Redesigning a nanobody against a DUF4398 protein

The target is a DUF4398 domain-containing protein from Myxococcota: MRRPLPWTRLAPALLALALTSACMENGNDYYAEGLRLLGEAERGACDLGFDAASGQAVINASRISTCLEKTKEGLAQLEKAKELGVDHRESNELLEKTRAEVAQMESMLKMVSRMENTQHLD

The starting nanobody, numbered sequentially along its chain, is: EVQLVESGGGLVQPGGSLRLSCAASGFTFSDYEMSWVRQAPGKGLEWIGRIDEGGSTSYNPSLQSLVTISRDNSKNTLYLQMNSLRAEDTATYYCAREGDRFGVLAYWGQGTTVTVSS

In silico complex, binder last:
């Protein structure tokens, strides 16, 4: 009874490693993740009304910054999707809208931060 | 260009009432949720409440008994009714258009000042 040669037993592992590398990036997967993150931001960190977790309704630089960070995570996924070939009207419109909203939130964060810096924190 | 202009602020006595208005232009007013926020001297920006396109409201729980938000889509105008005003309600009041998904205070006015003092 003959045993297999050692190099024939190594080939499946090397092929599996190569396949996992080749399958890691899909533009549509990034687009879907971007949509998920943006929806999460809208329902969570970017809902700047009453914050049940802190029990507060104060909109401060910290809350705006948390919303902005989450939105940027979603934007980064949309940007990656575009880089990987996702390029249709709906995806481009969302990308441009999200870029504009990030810029507007950055401007708002600067303004609210200045307000906090000119006010006493007692 | 989106524009929001608040009005109706002024000096009131404690226990008094006041209605603020916000005139909206440059967008389809009836398509957007709207909110009111305020900043008292020496304090952070405080959320008052929001009203959706269909007129459903939600409020800051600590202010809920004192305020009422309404809208008139035919006049592109948002309202804030305030009652039983106290000295701590002295603030600059802002209306804001909520973004579709992410712009929580993307567009807001220059504010109108309410002073509650005897």
């Amino acid at each position: 009874m003959r045993r297999p040669l050692p190099w024939t037993r190594l080939a499946p592992a090397l092929l599996a490693l190569a396949l996992t590398s080749a399958c890691m990036e899909n533009g549509n997967d990034y687009y879907a993740e971007g949509l998920r993150l943006l929806g999460e931001a809208e329902r969570g960190a970017c809902d700047l009304g009453f914050d049940a977790a802190s029990g507060q309704a104060v909109i401060n630089a910290s809350r705006i910054s948390t919303c902005l960070e989450k939105t940027k995570e979603g934007l980064a996924q949309l940007e990656k999707a575009k880089e990987l070939g996702v390029d249709h009207r709906e995806s481009n419109e969302l990308l441009e809208k999200t870029r504009a909203e990030v810029a507007q939130m950055e401007s708002m964060l600067k303004m609210v931060s200045r307000m906090e810096n000119t006010q006493h924190l007692d | 260009e989106v524009q929001l202009v608040e009005s109706g602020g002024g000096l009131v006595q404690p226990g008094g009432s006041l209605r603020l208005s916000c005139a909206a232009s440059g967008f389809t007013f009836s398509d957007y949720e709207m909110s009111w926020v305020r900043q008292a001297p020496g304090k952070g920006l405080e959320w008052i409440g929001r009203i959706d396109e269909g007129g459903s409201t939600s409020y800051n729980p600590s202010l809920q008994s004192l305020v009422t938000i309404s809208r008139d889509n035919s006049k592109n105008t948002l309202y804030l009714q305030m009652n039983s005003l106290r000295a701590e309600d002295t603030a600059t009041y802002y209306c804001a258009r909520e973004g579709d998904r992410f712009g929580v205070l993307a567009y807001w006015g220059q504010g109108t000042t309410v002073t509650v003092s005897s």

All structures and outcomes here come from computed predictions, not from measurements.

Trial 1 makes the CDR3 swaps R101K and L105V, and the variant ranks lower than the starting design. Originally, binder Arg101 lies against target Leu38 and Glu42, and binder Leu105 against target Met108. Both swaps conserve chemical character but shorten the side chain, so lost reach may matter, although the variant cannot be placed reliably.

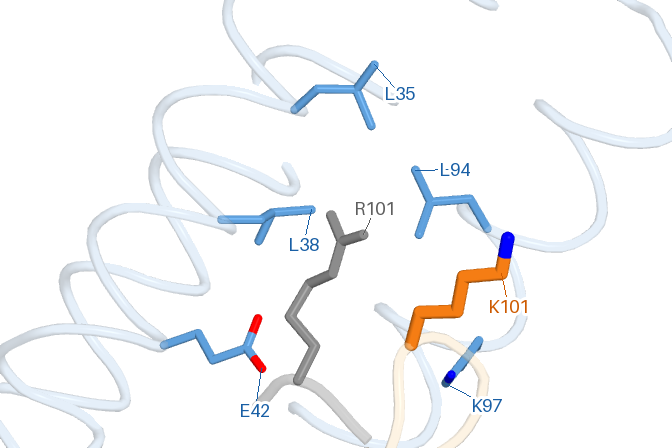
R101K, overlaid on the earlier pose near target Leu38 and Glu42, with the old side chain gray, the new one orange and target residues blue. Here and below, any dashes link polar atoms that lie close in one sampled model; some don't hold up in repeat predictions, and the text doesn't count them.

Trial 2 pairs R50T with Y107D, and predicted affinity decreases. Binder Arg50, in CDR2, forms a salt bridge with target Asp47, while binder Tyr107, in CDR3, only grazes target Gln104. Threonine cannot preserve that charge pairing, a plausible cost, but no dependable structure confirms it.

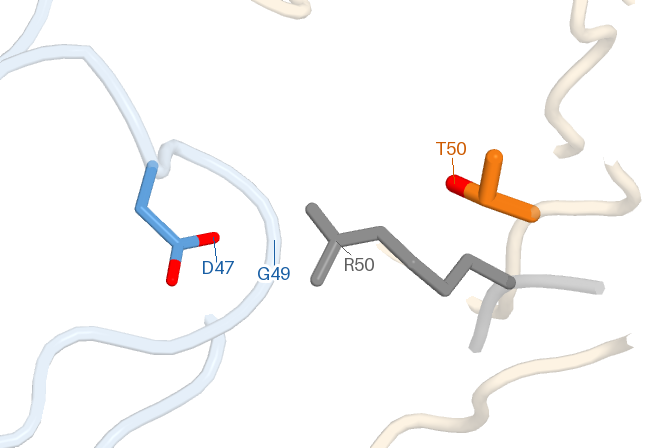
R50T beside target Asp47 and Gly49.

In trial 3, R50E, D100E and F102M together rank far lower. The first swap puts an acid where the binder meets target Asp47, which suggests repulsion. The others alter binder Asp100, salt-bridged to target Lys97, and binder Phe102, resting on target Thr71 and Glu101. The new arrangement is uncertain, so the blame cannot be divided.

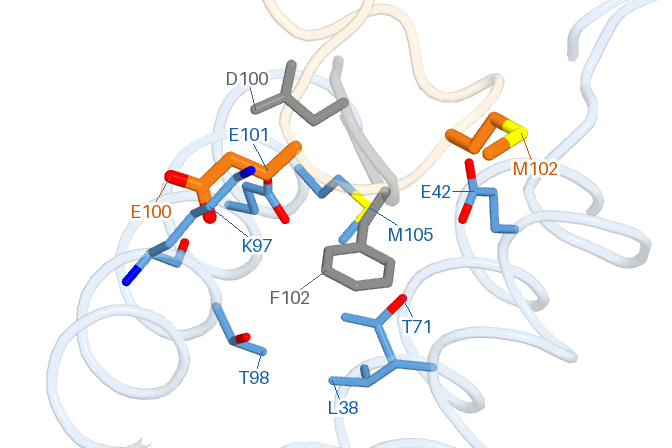
F102M and D100E, overlaid on the earlier pose near target Thr71, Lys97 and Glu101.

Trial 4 combines R50S and L105V and is predicted to be damaging. Serine has no charge to offer target Asp47, and valine may fall short of target Met108, though again no reliable pose emerges. The starting design remains the parent sequence, on which new swaps are made.

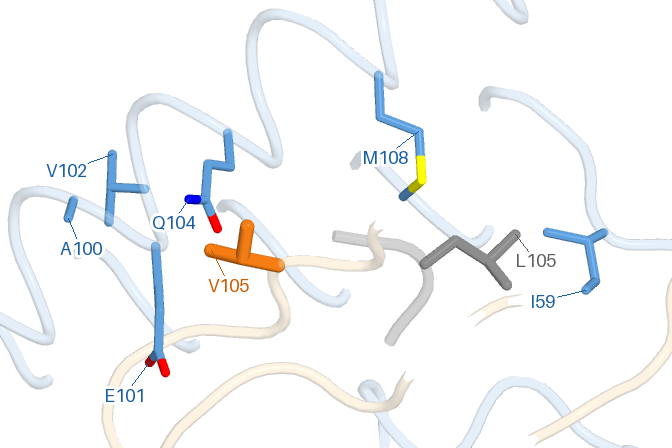
L105V, overlaid on the earlier pose near target Gln104 and Met108.

Trial 5 introduces E98K and R101Y in CDR3; predicted affinity increases, and both enter the parent sequence. Binder Glu98 has no steady partner, whereas Lys98 forms a salt bridge with target Glu42. Binder Tyr101 settles on target Leu94, away from the arginine's partners, Leu38 and Glu42. Pairing a base with an acid and a ring with a leucine makes chemical sense, but neither swap is tested alone.

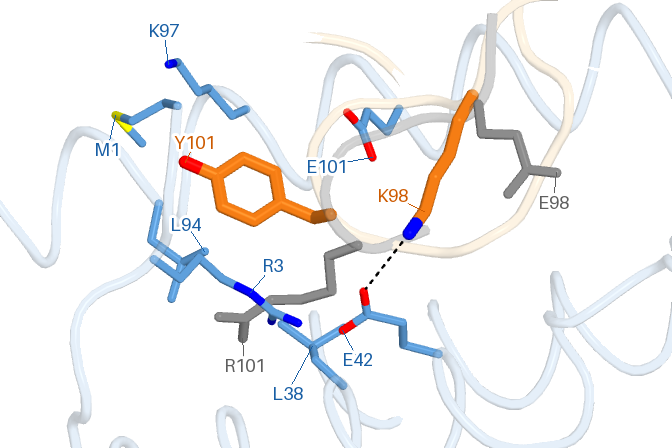
R101Y and E98K with target Leu38, Glu42 and Leu94.

Trial 6, with F102M and V104I, ranks about the same, so the swaps are predicted to be tolerated but are not kept. Binder Met102 retains the phenylalanine's contacts with target Thr71, Glu101 and Met105, losing Cys46 but adding a backbone hydrogen bond to Glu101. Binder position 104 trades target Cys46, Cys67 and Met105 for Leu48. These gains and losses may cancel.

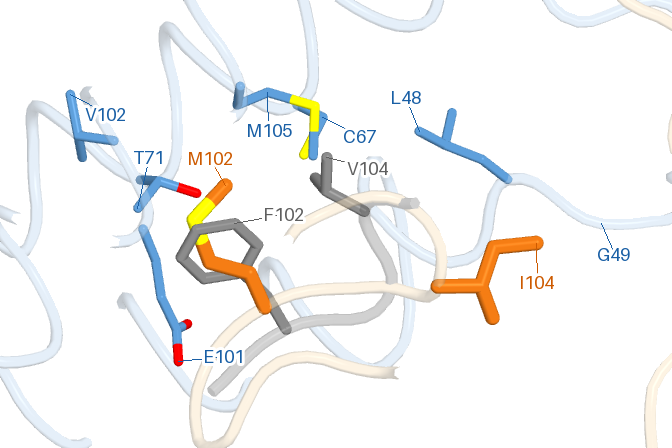
F102M and V104I among target Leu48, Thr71, Glu101 and Met105.

Trial 7 makes F102I and A106P, which are predicted to be advantageous and are carried forward. Binder Ile102 exchanges target Thr71 for Glu42, keeps Cys46, Glu101 and Met105, and adds a backbone hydrogen bond to Glu101. Binder Pro106 presses against target Gln104, which alanine hardly reaches, and may also stiffen CDR3. The gain comes despite losing binder Lys98's salt bridge.

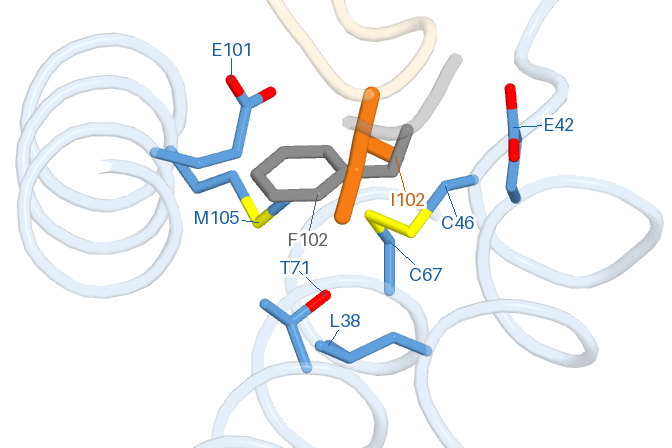
F102I among target Glu42, Cys46, Glu101 and Met105.

With G103Y, V104L and Y107G, trial 8 ranks far lower. Binder Gly103 lightly touches target Cys46 and Leu48, but Tyr103 finds no stable partner. Binder Leu104 loses the valine's packing against target Leu48 and Met105, and binder Gly107 makes no lasting contact. The whole nanobody shifts, perhaps because a bulky ring cannot fit beside the target loop.

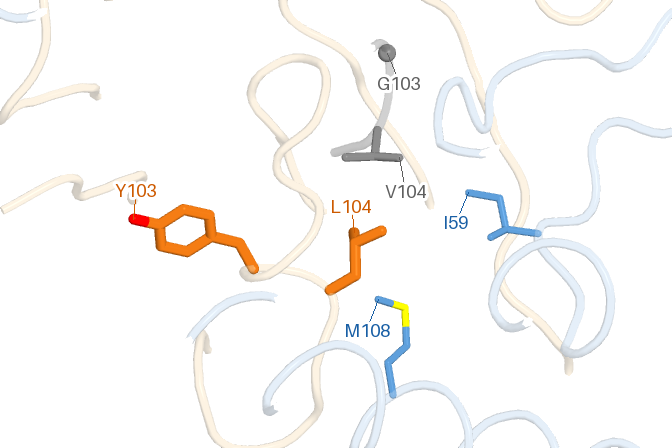
V104L and G103Y near target Ile59 and Met108, with the old binder overlaid on the new pose.

Trial 9 tests G103S alone, and predicted affinity decreases sharply. Unlike glycine, the serine sits firmly against target Glu42 and Cys46 and hydrogen-bonds to the Glu42 backbone. However, binder Ile102 loses target Cys46, and binder Asp100 comes close to the similarly charged target Glu101. These neighbouring costs may outweigh the added contacts.

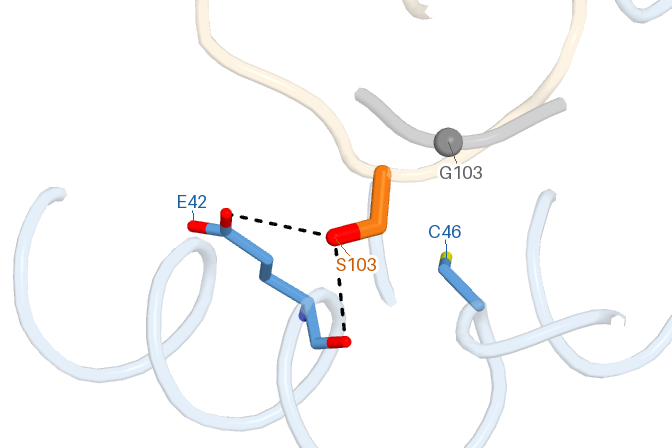
G103S beside target Glu42 and Cys46.

Trial 10 couples G103S with V104I and ranks far below the parent sequence. Binder Ser103 again bonds to the backbone of target Glu42. Binder Ile104 keeps the valine's partners, adds target Cys46, Ile64, Cys67 and Met108, and makes a main-chain hydrogen bond with Cys46. The richer contacts do not explain the result.

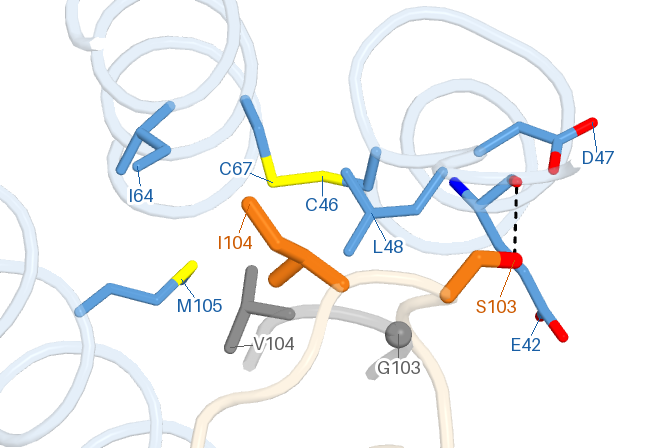
V104I and G103S among target Glu42, Cys46, Leu48, Ile64 and Cys67.

In trial 11, Y101R, L105V and P106T are predicted to be strongly damaging. Binder Arg101 keeps the tyrosine's contact with target Leu94 but not with Lys97. Binder Val105 and Thr106 merely brush target Met108 and Gln104, where leucine and proline sit snugly. Looser packing along CDR3 is a possible cause.

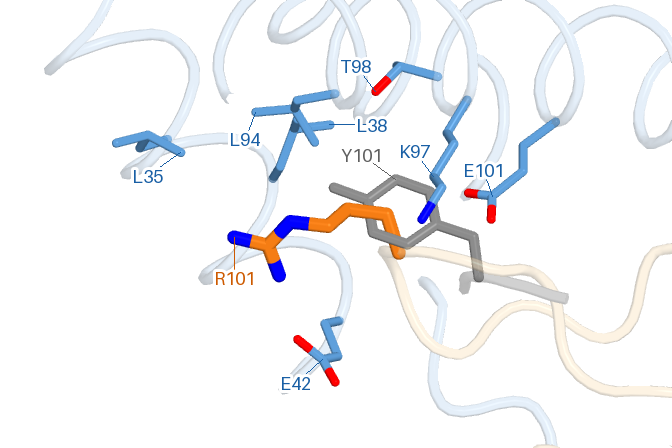
Y101R near target Leu94, Lys97 and Glu101.

Trial 12 brings together D100L, G103S and V104I; it ranks higher and becomes the parent sequence. Where binder Asp100 only skims target Glu101, Leu100 makes a backbone hydrogen bond to it and lies along target Lys97. Binder Ser103 now hydrogen-bonds to the backbone of target Cys46 and Leu48, and binder Ile104 contacts target Leu48 and Ile59. Binder Lys98 also regains its salt bridge.

Only D100L separates this variant from trial 10, so it makes the difference in this background. Removing an acid near target Glu101 may let CDR3 settle with its serine against the target loop. A swap's value can thus depend on its neighbours.

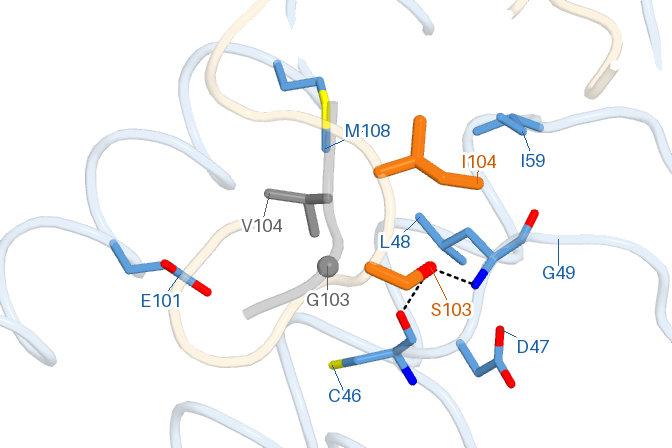
V104I and G103S with target Cys46, Asp47, Leu48 and Ile59.

Trial 13 makes the single swap L105D, and predicted affinity increases greatly, so it is kept. Binder Leu105's contact with target Met108 gives way to an aspartate near target Glu101, a pairing that would ordinarily repel. Binder Pro106 takes over target Met108, and binder Ile102 gains packing against target Glu101. CDR3 may sit better overall, but the contacts do not account for so large a gain.

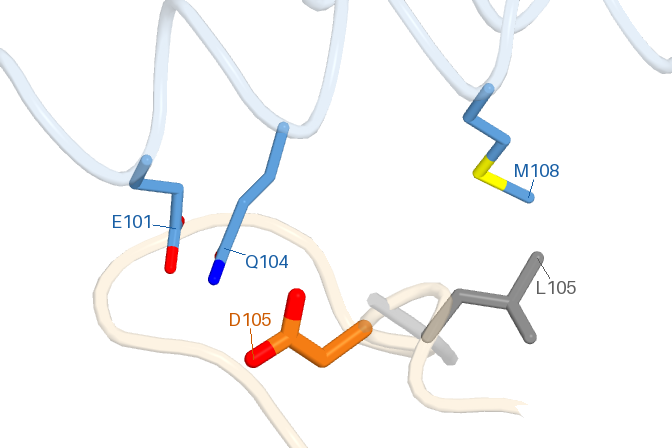
L105D near target Glu101, Gln104 and Met108.

Trial 14 applies R50Y, Y101E and D105I, and the result ranks far lower. The swaps remove the positive charge facing target Asp47, the ring lying on target Leu38, Thr71 and Thr98, and the newly adopted aspartate. Any of these could contribute, and the modelled complex is too uncertain to show what replaces them.

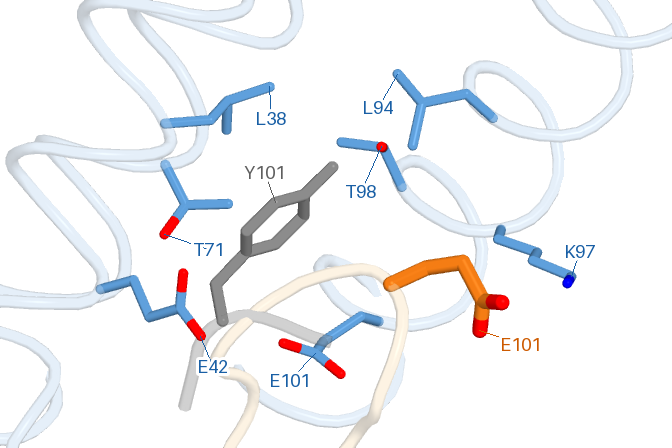
Y101E, overlaid on the earlier pose near target Leu38, Thr71 and Thr98.

For trial 15, Y101R, S103K and P106L bring a large decrease in predicted affinity. Binder Arg101 rests on target Leu94 instead of the tyrosine's broader patch, and binder Lys103 loses the serine's hydrogen bonds to the target loop. Binder Leu106 reaches target Glu101 and Met105 as the pose shifts. The long, charged side chains may fit poorly where a ring and a small hydroxyl group sit.

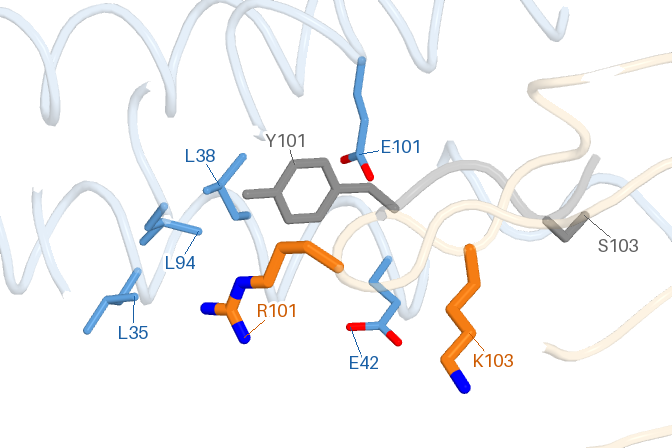
Y101R and S103K near target Leu38, Glu42 and Leu94, with the old binder overlaid on the new pose.

Trial 16 combines K98R, L100E and D105L and is predicted to be very damaging. Binder Arg98 preserves the salt bridge to target Glu42, and binder Glu100 adds one to target Lys97. Yet the nanobody moves, its Leu105 scarcely meets the target, and its Tyr101 leaves target Leu38 and Thr71. Reversing L105D is a reasonable suspect given trial 13, though it is not isolated here.

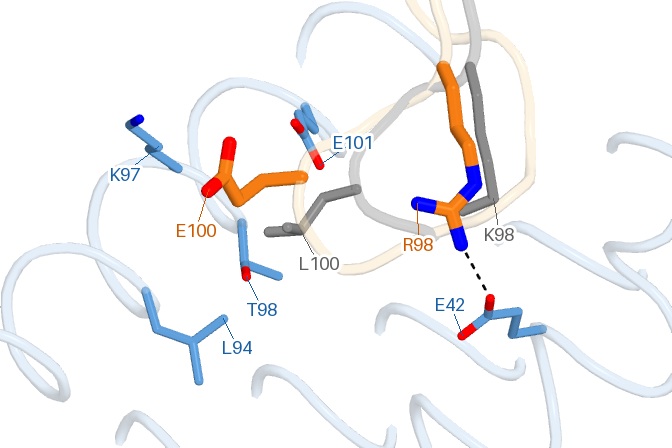
L100E and K98R with target Glu42, Lys97 and Glu101.

The best design comes from trial 13 and ranks far higher than the start, with a confidently predicted interface. It carries E98K, D100L, R101Y, F102I, G103S, V104I, L105D and A106P: EVQLVESGGGLVQPGGSLRLSCAASGFTFSDYEMSWVRQAPGKGLEWIGRIDEGGSTSYNPSLQSLVTISRDNSKNTLYLQMNSLRAEDTATYYCARKGLYISIDPYWGQGTTVTVSS

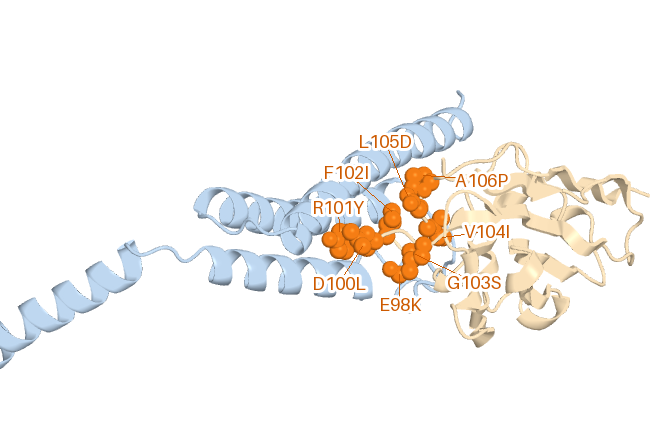
The final complex, with the target pale blue, the binder pale orange and side chains that differ from the start as orange spheres.

The predictions favor a binder that fits CDR3 between the target's helices and its Cys46 to Phe50 loop. Unchanged framework residues support it: binder Leu45 and Trp47 make main-chain hydrogen bonds with target Ile59 and Ala57, and binder Trp108 rests on target Met111. In CDR2, Arg50 supplies a positive charge for target Asp47, and every variant replacing it ranks lower, though always alongside other swaps.

Within CDR3, the favored combination has lysine at 98 for target Glu42, uncharged leucine at 100 along target Lys97, and tyrosine at 101 against target Leu38, Thr71 and Thr98. Binder positions 102 and 104 stay hydrophobic, and proline at 106 covers target Gln104 and Met108. Serine at 103 bonds to the target loop's backbone, but appears in improved designs only with binder Leu100. Aspartate at 105 is strongly favored, for reasons that remain unclear.

The predictions argue against combinations that put bulky residues at binder position 103, replace its Tyr101 with a charged residue, or return position 105 to a hydrophobic one. They also caution against judging a swap by its added contacts alone, since a new hydrogen bond or salt bridge can accompany a much lower rank.